# Reading a Nanobody Interface, Mutant by Mutant

Our target is a VOC family protein from a Chloroflexota bacterium. The binder is a nanobody, a single antibody domain that makes contact mainly through three loops, CDR1 to CDR3. Every structure and every change in binding described here is a model's prediction; none was observed in an experiment. Residues are numbered sequentially along each chain.

Target sequence: MVLQLAKAGMDVAIVVTDAERMVGFYRDTLGLTFQRSRQTGPGGTMHLLECGDSLLKLLDPPEPPPHRHARGGTRAQTGLRYLTIHVHNIDELVARCEAAGCHFPVPLRDSTGEGRYCQIEDPEGNVVQLQQLD

Starting nanobody: EVQLVESGGGVVQPGGSLRLSCAASGSISNIIMAAWYRQAPGKQRELVALILGSGSTDSADSVKGRFTISRVNAKDTVYLQMNSLRPEDTALYYCYMLYRRGSGYEKYWGQGTLVTVSS

Predicted structure:
């Protein structure tokens, strides 16, 4: 059996506690295109941002979950720990993230054969890897 | 090591204008970013405006349409033109530059120049 994609991207959801701040980070600091907000069935709000053919979904539920994820990436807990966004303008993104005061769990590095990359935290401690092959 | 020296601060009435300068001791042609930050008494330092190596600029919402960042590479200098000044713009203004160095980058700060907006 072979997976037959209907689109060339994967959508990812992040449950948030401060939707305004989280939308602002992904839209204004990282430059993702804000698509729209919509209501969810249980009465929450989902904010949709485009990353190429993928959607980043910021879910603001009607009641906050009782637990927050552990910060610290791959060493803190199991599960999905980071996303990678492949970009052409990593120096600009590093500058914008630096100007916004982001924490860099991994500073910008050159990696032979894999280009340059860094890891940043969004306002709620989720890790995003930025990577540039060229 | 690069040294940054700010100038152009002072006392001005509301509605007035000032132009801040940040002179670098080294070339700015290769910076990743230059920026102006400010810190008012009792507040945290905040970004005011930035200019990228590409020449693209951005500014805080509180100063959009009033403040313009620019650079003149031949003078190794970055400027902040501040128009329509308000009392809430009163702060110590810092120049910041981010340079590419090896596998990472280097950060340089000026000592600050005071802007006071009062009647």
């Amino acid at each position: 059996m072979v997976l037959q994609l209907a689109k060339a991207g994967m959508d990812v959801a992040i449950v948030v506690t401060d939707a305004e701040r989280m939308v602002g980070f992904y839209r204004d600091t990282l430059g993702l295109t804000f698509q729209r907000s919509r209501q969810t069935g249980p009465g929450g709000t989902m904010h949709l941002l485009e990353c190429g053919d993928s959607l980043l979904k910021l879910l603001d539920p009607p009641e906050p979950p009782p637990h927050r994820h552990a910060r610290g990436g791959t060493r803190a807990q199991t599960g999905l720990r980071y996303l990678t966004i492949h970009v052409h303008n990593i120096d600009e993104l590093v500058a914008r993230c630096e100007a916004a005061g982001c924490h860099f769990p991994v500073p910008l590095r050159d990696s032979t054969g894999e280009g340059r990359y860094c890891q940043i935290e969004d306002p709620e401690g989720n890790v995003v890897q930025l990577q540039q092959l060229d | 090591e690069v040294q940054l020296v700010e100038s152009g601060g002072g006392v001005v009435q509301p509605g007035g204008s000032l132009r801040l300068s940040c002179a670098a001791s080294g070339s700015i042609s290769n910076i990743i970013m230059a920026a102006w930050y400010r810190q008012a008494p009792g507040k945290q330092r905040e970004l005011v405006a930035l200019i990228l190596g590409s020449g693209s600029t951005d500014s805080a919402d509180s100063v959009k349409g009033r403040f313009t960042i620019s650079r003149v590479n031949a003078k190794d200098t970055v400027y902040l033109q501040m128009n329509s000044l308000r009392p809430e713009d009163t702060a110590l203004y810092y120049c910041y530059m981010l340079y590419r160095r090896g596998s990472g980058y280097e950060k340089y700060w000026g000592q600050g120049t005071l802007v006071t907006v009062s009647s």

The starting design sits mostly on one target helix, running from Asp91 to Ala99. In CDR1, the binder's Ile32 rests on target Asp91 and its Met33 on Ala95. In CDR2, Leu52 covers Glu92 and Asp58 forms a salt bridge with Arg96. CDR3 supplies the rest: Tyr96 hydrogen-bonds to Glu98, Leu98 lies on Ala95, Arg100 pairs with Asp110, Tyr105 covers Val94 and Leu108, and Lys107 pairs with Glu98. From the framework, Tyr37 and Leu47 reach Ala99.

Each mutant below is built on the incumbent, the best design so far, and compared with it.

## 1. Positions 96, 100 and 107

This mutant carries three CDR3 swaps: tyrosine 96 to alanine, arginine 100 to leucine, and lysine 107 to arginine. In the incumbent, Tyr96 hydrogen-bonds to target Glu98, Arg100 pairs with Asp110 though it lies near the like-charged Arg116, and Lys107 forms a salt bridge with Glu98.

Binding-wise, the triple mutant is predicted to be impaired, so the starting design remains the incumbent. The model does not settle on a reliable placement, so no new contacts can be read. A likely reason is the loss of polar partners, since neither alanine nor leucine can hydrogen-bond or pair charges through its side chain.

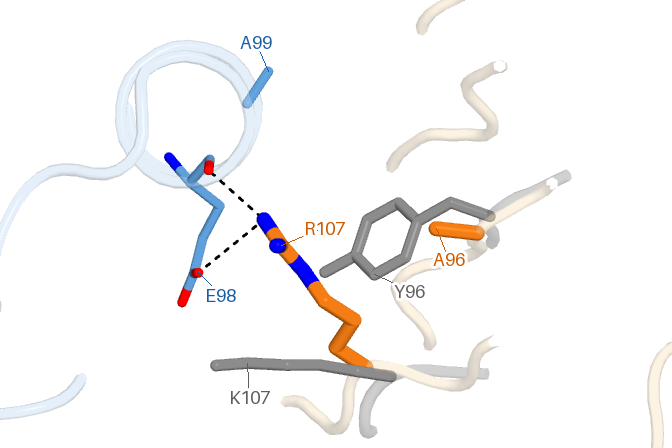
Close-up of tyrosine 96 to alanine and lysine 107 to arginine, with the old side chains gray, the new ones orange, and target residues Glu98 and Ala99 blue. Throughout, dashed lines are the polar contacts of just the one model drawn; the description keeps to bonds found in a majority of the models.

## 2. Positions 53 and 107

Here glycine 53 to serine, in CDR2, joins lysine 107 to arginine. Gly53 has no steady contact with the target; Lys107 packs against Glu98 and pairs with its charge.

As far as binding the target goes, the two swaps together are predicted to be beneficial, and this mutant becomes the incumbent. Ser53 now hydrogen-bonds to target Glu92 through both side chain and backbone, and the neighboring Ser54 does the same. Arg107 keeps the salt bridge with Glu98, while Tyr37 and Leu47 let go of Ala99. The new polar contacts with Glu92 probably outweigh those losses.

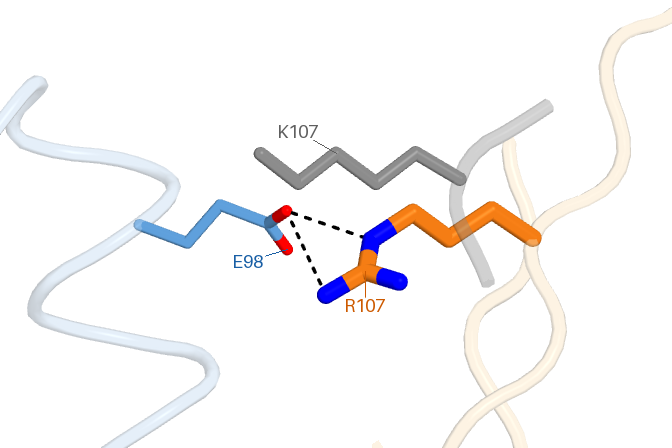
Close-up of lysine 107 to arginine, with target residue Glu98.

## 3. Positions 54 and 58

Two CDR2 swaps come together: serine 54 to aspartate and aspartate 58 to tryptophan. Ser54 hydrogen-bonds to Glu92, and Asp58 forms a salt bridge with Arg96.

Our model suggests that this pair strongly hinders recognition of the target; the incumbent stays. The predicted placement is too uncertain to interpret. One plausible factor is that tryptophan, being neutral, cannot replace aspartate's charge pairing with Arg96.

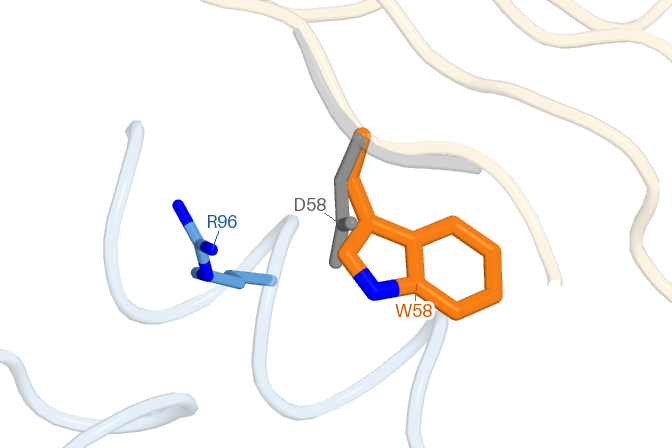
Close-up of aspartate 58 to tryptophan, laid onto the earlier design's pose, with target residue Arg96.

## 4. Positions 32 and 53

The swaps are isoleucine 32 to leucine in CDR1 and serine 53 to histidine in CDR2. Ile32 packs on Asp91, and Ser53 hydrogen-bonds to Glu92 through side chain and backbone.

The way I see it, this combination is a predicted loss for binding, and the incumbent holds. Leu32 still covers Asp91, but His53 finds no steady partner. Ser54 loses its backbone bond to Glu92 and Tyr105 its packing on Asp91, though Leu47 regains Ala99. The lost hydrogen bonds at Glu92 may well contribute.

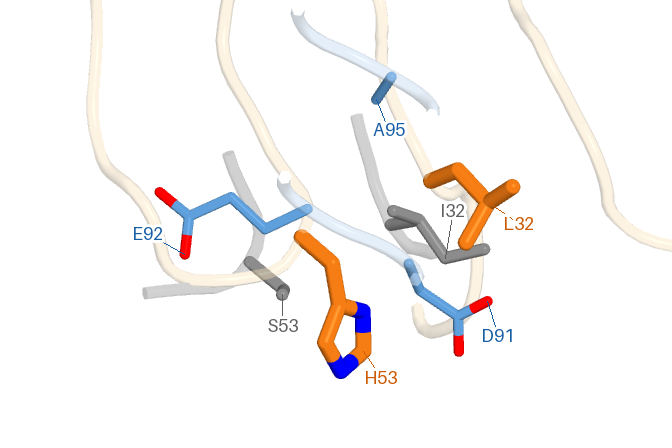
Close-up of isoleucine 32 to leucine and serine 53 to histidine, with target residues Asp91, Glu92 and Ala95.

## 5. Positions 33, 53 and 98

This mutant combines methionine 33 to phenylalanine, serine 53 to glycine, and leucine 98 to arginine. Met33 and Leu98 both pack on target Ala95; Ser53 hydrogen-bonds to Glu92.

Binding-wise, the triple mutant is predicted to be badly impaired, and the incumbent is unchanged. No trustworthy arrangement emerges. Arginine's charge probably suits the small, nonpolar Ala95 poorly.

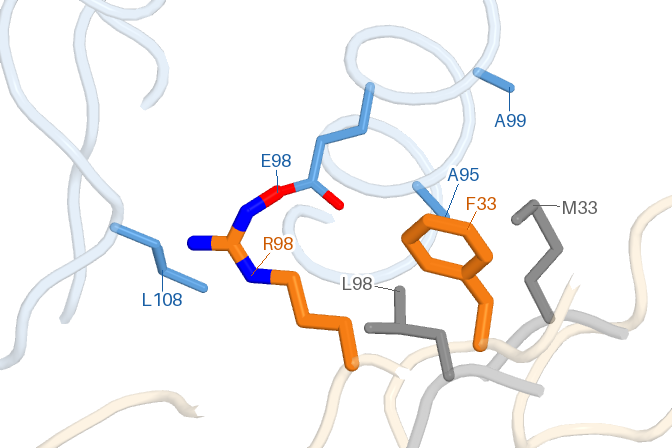
Close-up of methionine 33 to phenylalanine and leucine 98 to arginine, with target residues Ala95, Glu98, Ala99 and Leu108.

## 6. Positions 32, 50 and 52

The three swaps are isoleucine 32 to arginine, leucine 50 to tyrosine, and leucine 52 to tyrosine. Ile32 packs on Asp91 and Leu52 on Glu92, while Leu50 only grazes Ala99.

As far as binding the target goes, the set is predicted to be strongly detrimental, and the incumbent stays. The model gives no dependable pose. Two bulky aromatic rings replacing smaller side chains may crowd this surface.

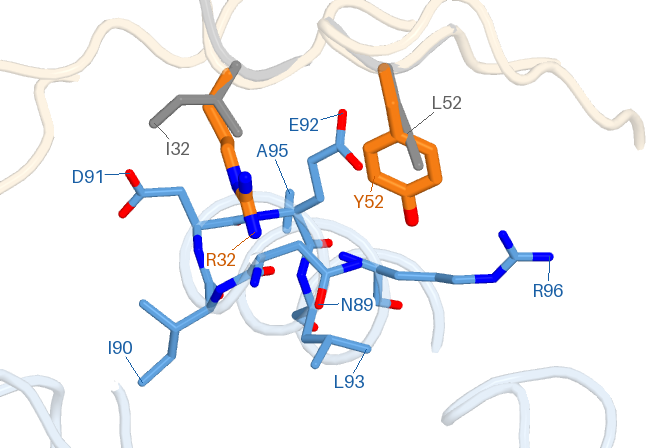
Close-up of isoleucine 32 to arginine and leucine 52 to tyrosine, laid onto the earlier design's pose, with target residues Asn89, Ile90, Asp91, Glu92, Leu93, Ala95 and Arg96.

## 7. Positions 52, 54 and 107

Now leucine 52 to valine and serine 54 to aspartate accompany arginine 107 to lysine, which restores the starting residue. Leu52 packs on Glu92, Ser54 hydrogen-bonds to it, and Arg107 pairs with Glu98.

Our model suggests that this trio hinders recognition of the target, so the incumbent survives. Val52 still covers Glu92 and Lys107 still pairs with Glu98. Asp54, however, now lies against Glu92, Ser53 drops its backbone bond there, and Tyr105 leaves Asp91. Two negative charges pressed together at Glu92 could explain the loss.

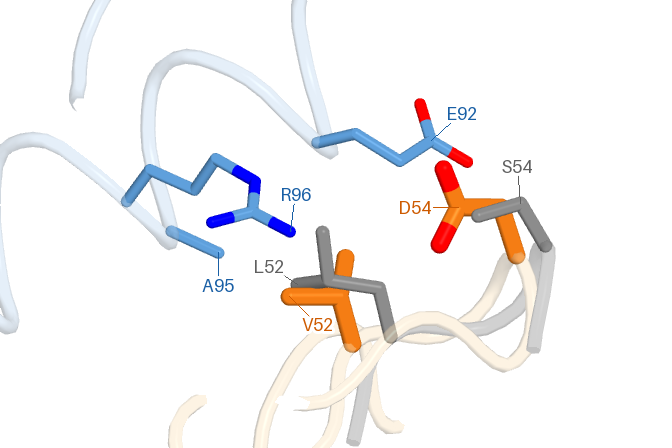
Close-up of leucine 52 to valine and serine 54 to aspartate, with target residues Glu92, Ala95 and Arg96.

## 8. Positions 52 and 96

Leucine 52 to tyrosine is paired with tyrosine 96 to glycine. Leu52 packs on Glu92; Tyr96 hydrogen-bonds to Glu98.

The way I see it, the double mutant is a heavy predicted loss for binding, and the incumbent remains. Its pose is too doubtful to yield contacts. Glycine has no side chain with which to keep the bond to Glu98, which probably contributes.

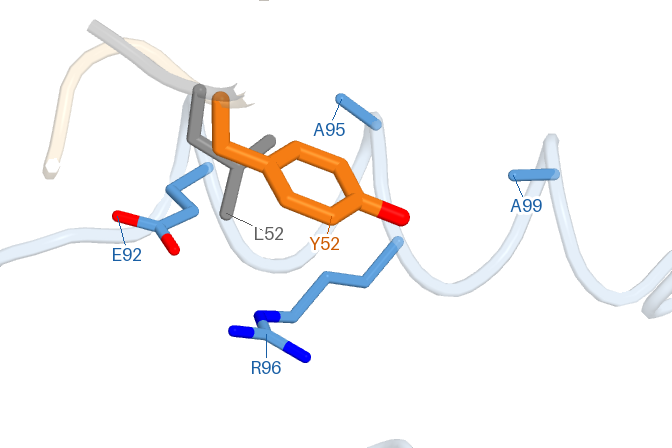
Close-up of leucine 52 to tyrosine, with target residues Glu92, Ala95, Arg96 and Ala99.

## 9. Positions 98 and 99

Two neighbors in CDR3 change: leucine 98 to methionine and tyrosine 99 to valine. Leu98 packs on Ala95, while Tyr99 has no steady target contact.

Binding-wise, the double mutant is predicted to be greatly improved, and it becomes the incumbent. Met98 packs on Ala95 just as leucine did, and Val99 touches nothing steadily. The contacts therefore do not explain the gain, nor can it be divided between the swaps.

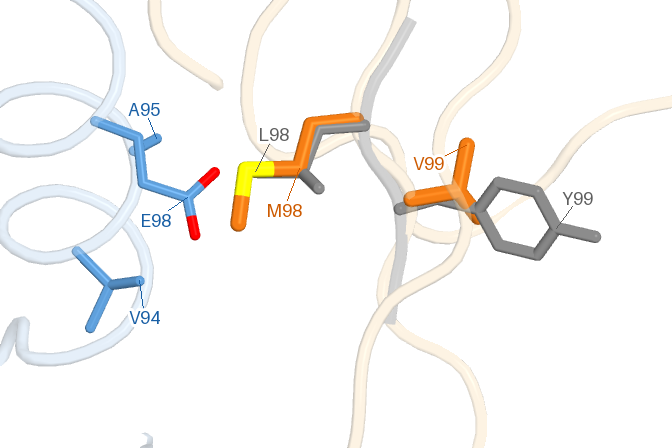
Close-up of leucine 98 to methionine and tyrosine 99 to valine, with target residues Val94, Ala95 and Glu98.

## 10. Positions 50, 52 and 57

Three conservative CDR2 swaps arrive together: leucine 50 to valine, leucine 52 to isoleucine, and threonine 57 to serine. Leu50 grazes Ala99, Leu52 packs on Glu92, and Thr57 has no steady contact.

As far as binding the target goes, the set is predicted to be strongly detrimental; the incumbent stays. Val50 and Leu47 now pack on Ala99, Ile52 covers Glu92 and Ala95, and Met98 reaches Glu98. Against that, Ser53 loses both hydrogen bonds to Glu92 and Ile32 its packing there. Those lost bonds may matter, but the contacts alone hardly account for so large a drop.

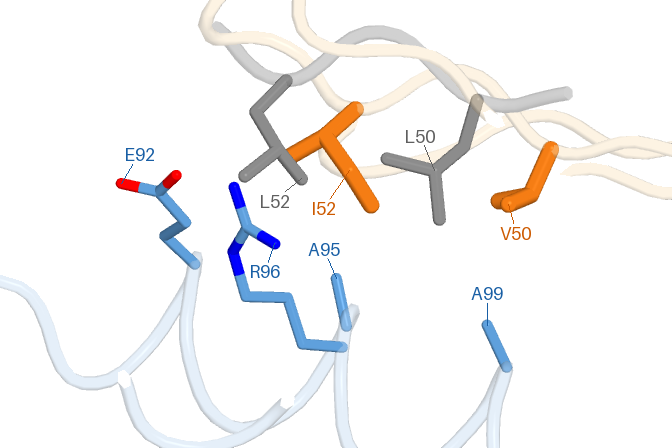
Close-up of leucine 50 to valine and leucine 52 to isoleucine, with target residues Glu92, Ala95, Arg96 and Ala99.

## 11. Positions 50, 105 and 107

The swaps are leucine 50 to tyrosine, tyrosine 105 to arginine, and arginine 107 to glycine. Leu50 grazes Ala99; Tyr105 hydrogen-bonds to Asp91 and packs on it, Val94 and Leu108; Arg107 pairs with Glu98.

Our model suggests that this trio strongly hinders recognition of the target, leaving the incumbent in place. Tyr50 packs on Ala99, and Arg105 takes over the pairing with Glu98 that Gly107 gives up. Met98 loses Ala95. The likely cost is position 105's cover over nonpolar Val94 and Leu108.

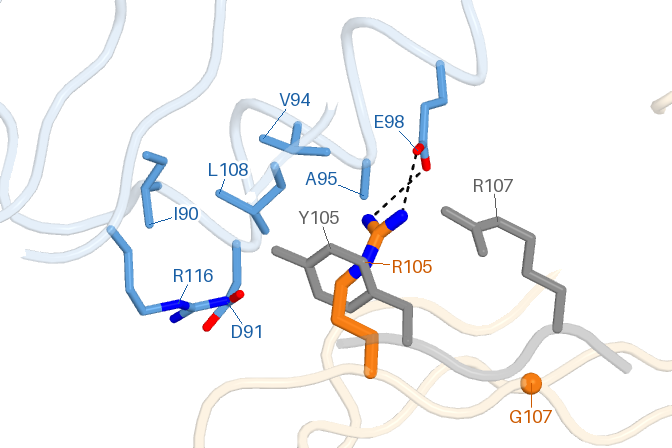
Close-up of tyrosine 105 to arginine and arginine 107 to glycine, with target residues Ile90, Asp91, Val94, Ala95, Glu98, Leu108 and Arg116.

## 12. Positions 50 and 103

Leucine 50 to arginine joins serine 103 to glycine. Leu50 grazes Ala99, and Ser103 makes only slight contact with Leu108 and Asp110.

The way I see it, this pair is a large predicted loss for binding, and the incumbent stands. Arg50 packs on Ala99 but comes close to target Arg96, while Gly103 still makes only slight contact. Ser53 also loses its bonds to Glu92. Repulsion between the two arginines is a reasonable suspect.

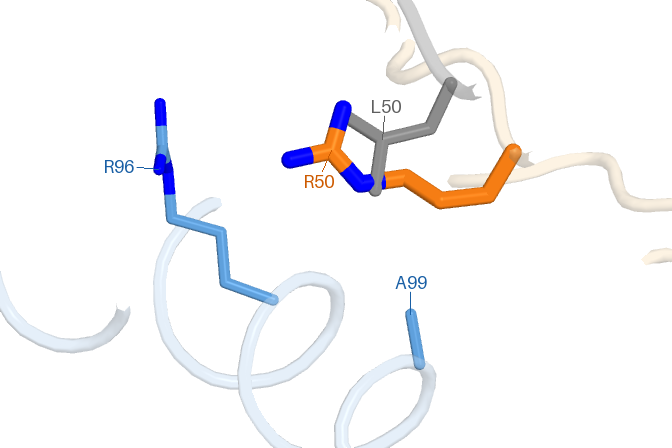
Close-up of leucine 50 to arginine, with target residues Arg96 and Ala99.

## 13. Positions 32 and 52

Both swaps introduce positive charge: isoleucine 32 to arginine and leucine 52 to arginine. Ile32 packs on Asp91 and Glu92, and Leu52 on Glu92.

Binding-wise, the double mutant is predicted to be impaired, so the incumbent is kept. Arg32 does pair with Asp91, and Arg52 with Glu92, but the nanobody settles in a different pose, with Arg32 near the like-charged Arg116. That repulsion may offset part of what the new salt bridges offer.

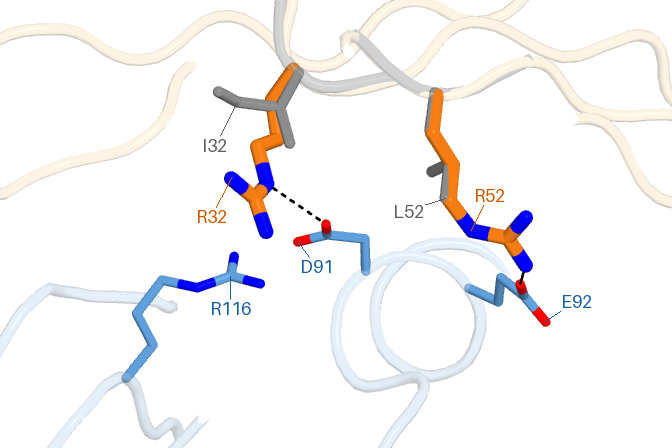
Close-up of isoleucine 32 to arginine and leucine 52 to arginine, the old binder laid onto the new pose, with target residues Asp91, Glu92 and Arg116.

## 14. Positions 52, 54 and 105

This mutant joins leucine 52 to isoleucine, serine 54 to aspartate, and tyrosine 105 to leucine. Leu52 packs on Glu92, Ser54 hydrogen-bonds to it, and Tyr105 bonds to Asp91 while packing on Asp91, Val94 and Leu108.

As far as binding the target goes, the trio is predicted to be beneficial, and it becomes the incumbent. Ile52 covers Glu92 and Arg96, and Leu105 keeps all of tyrosine's packing without its hydrogen bond. Asp54 has no steady contact, and Ser53 loses its backbone bond to Glu92. Elsewhere, Ser56 bonds to Arg96, Ser103 to Asp110, and Met98 packs on Glu98. These added contacts plausibly repay the lost bonds, though no single swap can claim the gain.

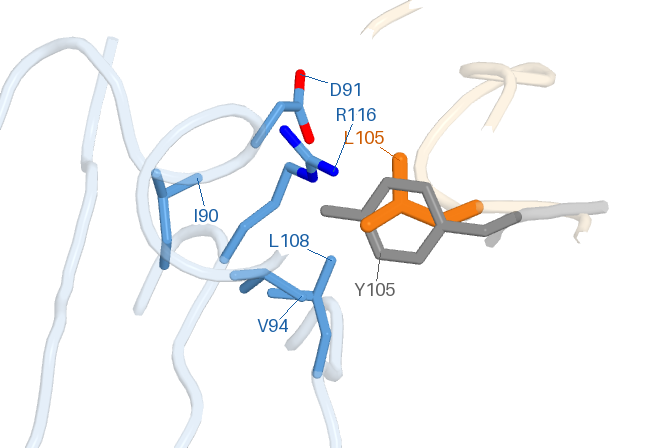
Close-up of tyrosine 105 to leucine, with target residues Ile90, Asp91, Val94, Leu108 and Arg116.

## 15. Positions 33, 53 and 98

The swaps are methionine 33 to phenylalanine, serine 53 to proline, and methionine 98 to leucine. Met33 packs on Ala95 and Ala99, Ser53 hydrogen-bonds to Glu92, and Met98 packs on Ala95 and Glu98.

Our model suggests that this trio strongly hinders recognition of the target, and the incumbent stays. Again the pose is too unsure to read. Proline lacks the hydroxyl group that serine offers Glu92, a likely part of the problem.

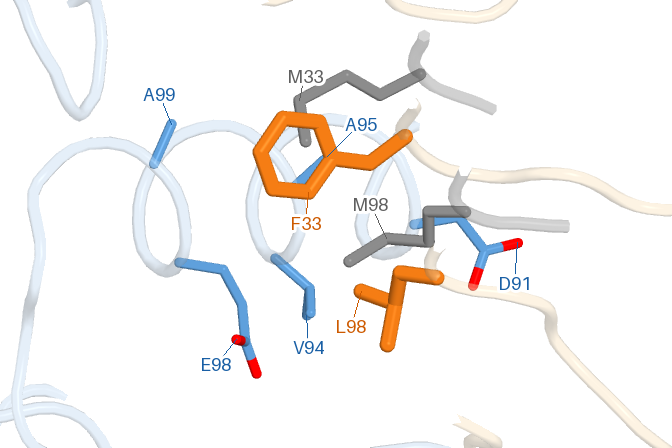
Close-up of methionine 33 to phenylalanine and methionine 98 to leucine, with target residues Asp91, Val94, Ala95, Glu98 and Ala99.

## The design that stands at the end

The overall best is mutant 14, predicted to bind far better than the starting design. Whether it binds in reality is unknown.

Final nanobody: EVQLVESGGGVVQPGGSLRLSCAASGSISNIIMAAWYRQAPGKQRELVALIISDGSTDSADSVKGRFTISRVNAKDTVYLQMNSLRPEDTALYYCYMMVRRGSGLERYWGQGTLVTVSS

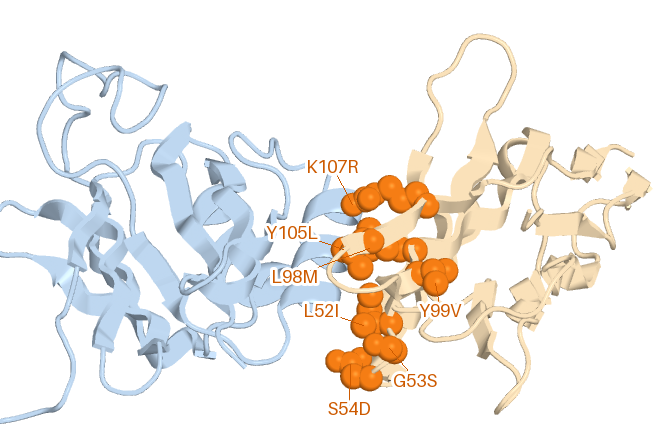
The whole final complex, with the target pale blue, the binder pale orange, and the side chains that differ from the start shown as orange spheres.

## What this target wants from a binder

The predictions favor a nonpolar core against the helix, ringed by polar and charged partners. At the core, they favor isoleucine at 32, methionine at 33 and 98, and a mid-sized aliphatic residue at 52. Isoleucine 52 is in the final design but also in a failed mutant, so its value depends on its company. Position 105 wants a nonpolar surface over Val94 and Leu108: leucine and tyrosine both serve, while arginine appears only in a poor mutant.

Around that core, serine 53 suits Glu92; glycine, histidine and proline all appear in weaker mutants. Tyrosine 96 and a positive residue at 107 answer Glu98, with arginine and lysine both able to pair. Arginine 100 ends up paired with Asp91, despite lying near the like-charged Arg116. Serine 56 bonds to Arg96, and serine 103 serves Asp110 and Arg116.

What to avoid, on these predictions, is bulky aromatics at 33, 50 and 52, and new positive charge at 32 or 50, where it nears Arg116 or Arg96. Leucine 50 is best left alone, since every mutant that changes it fares far worse. Aspartate 54 is tolerated in the final setting, but appears in a weaker mutant where it presses on Glu92. Every swap was tested in company, so these are leanings rather than rules.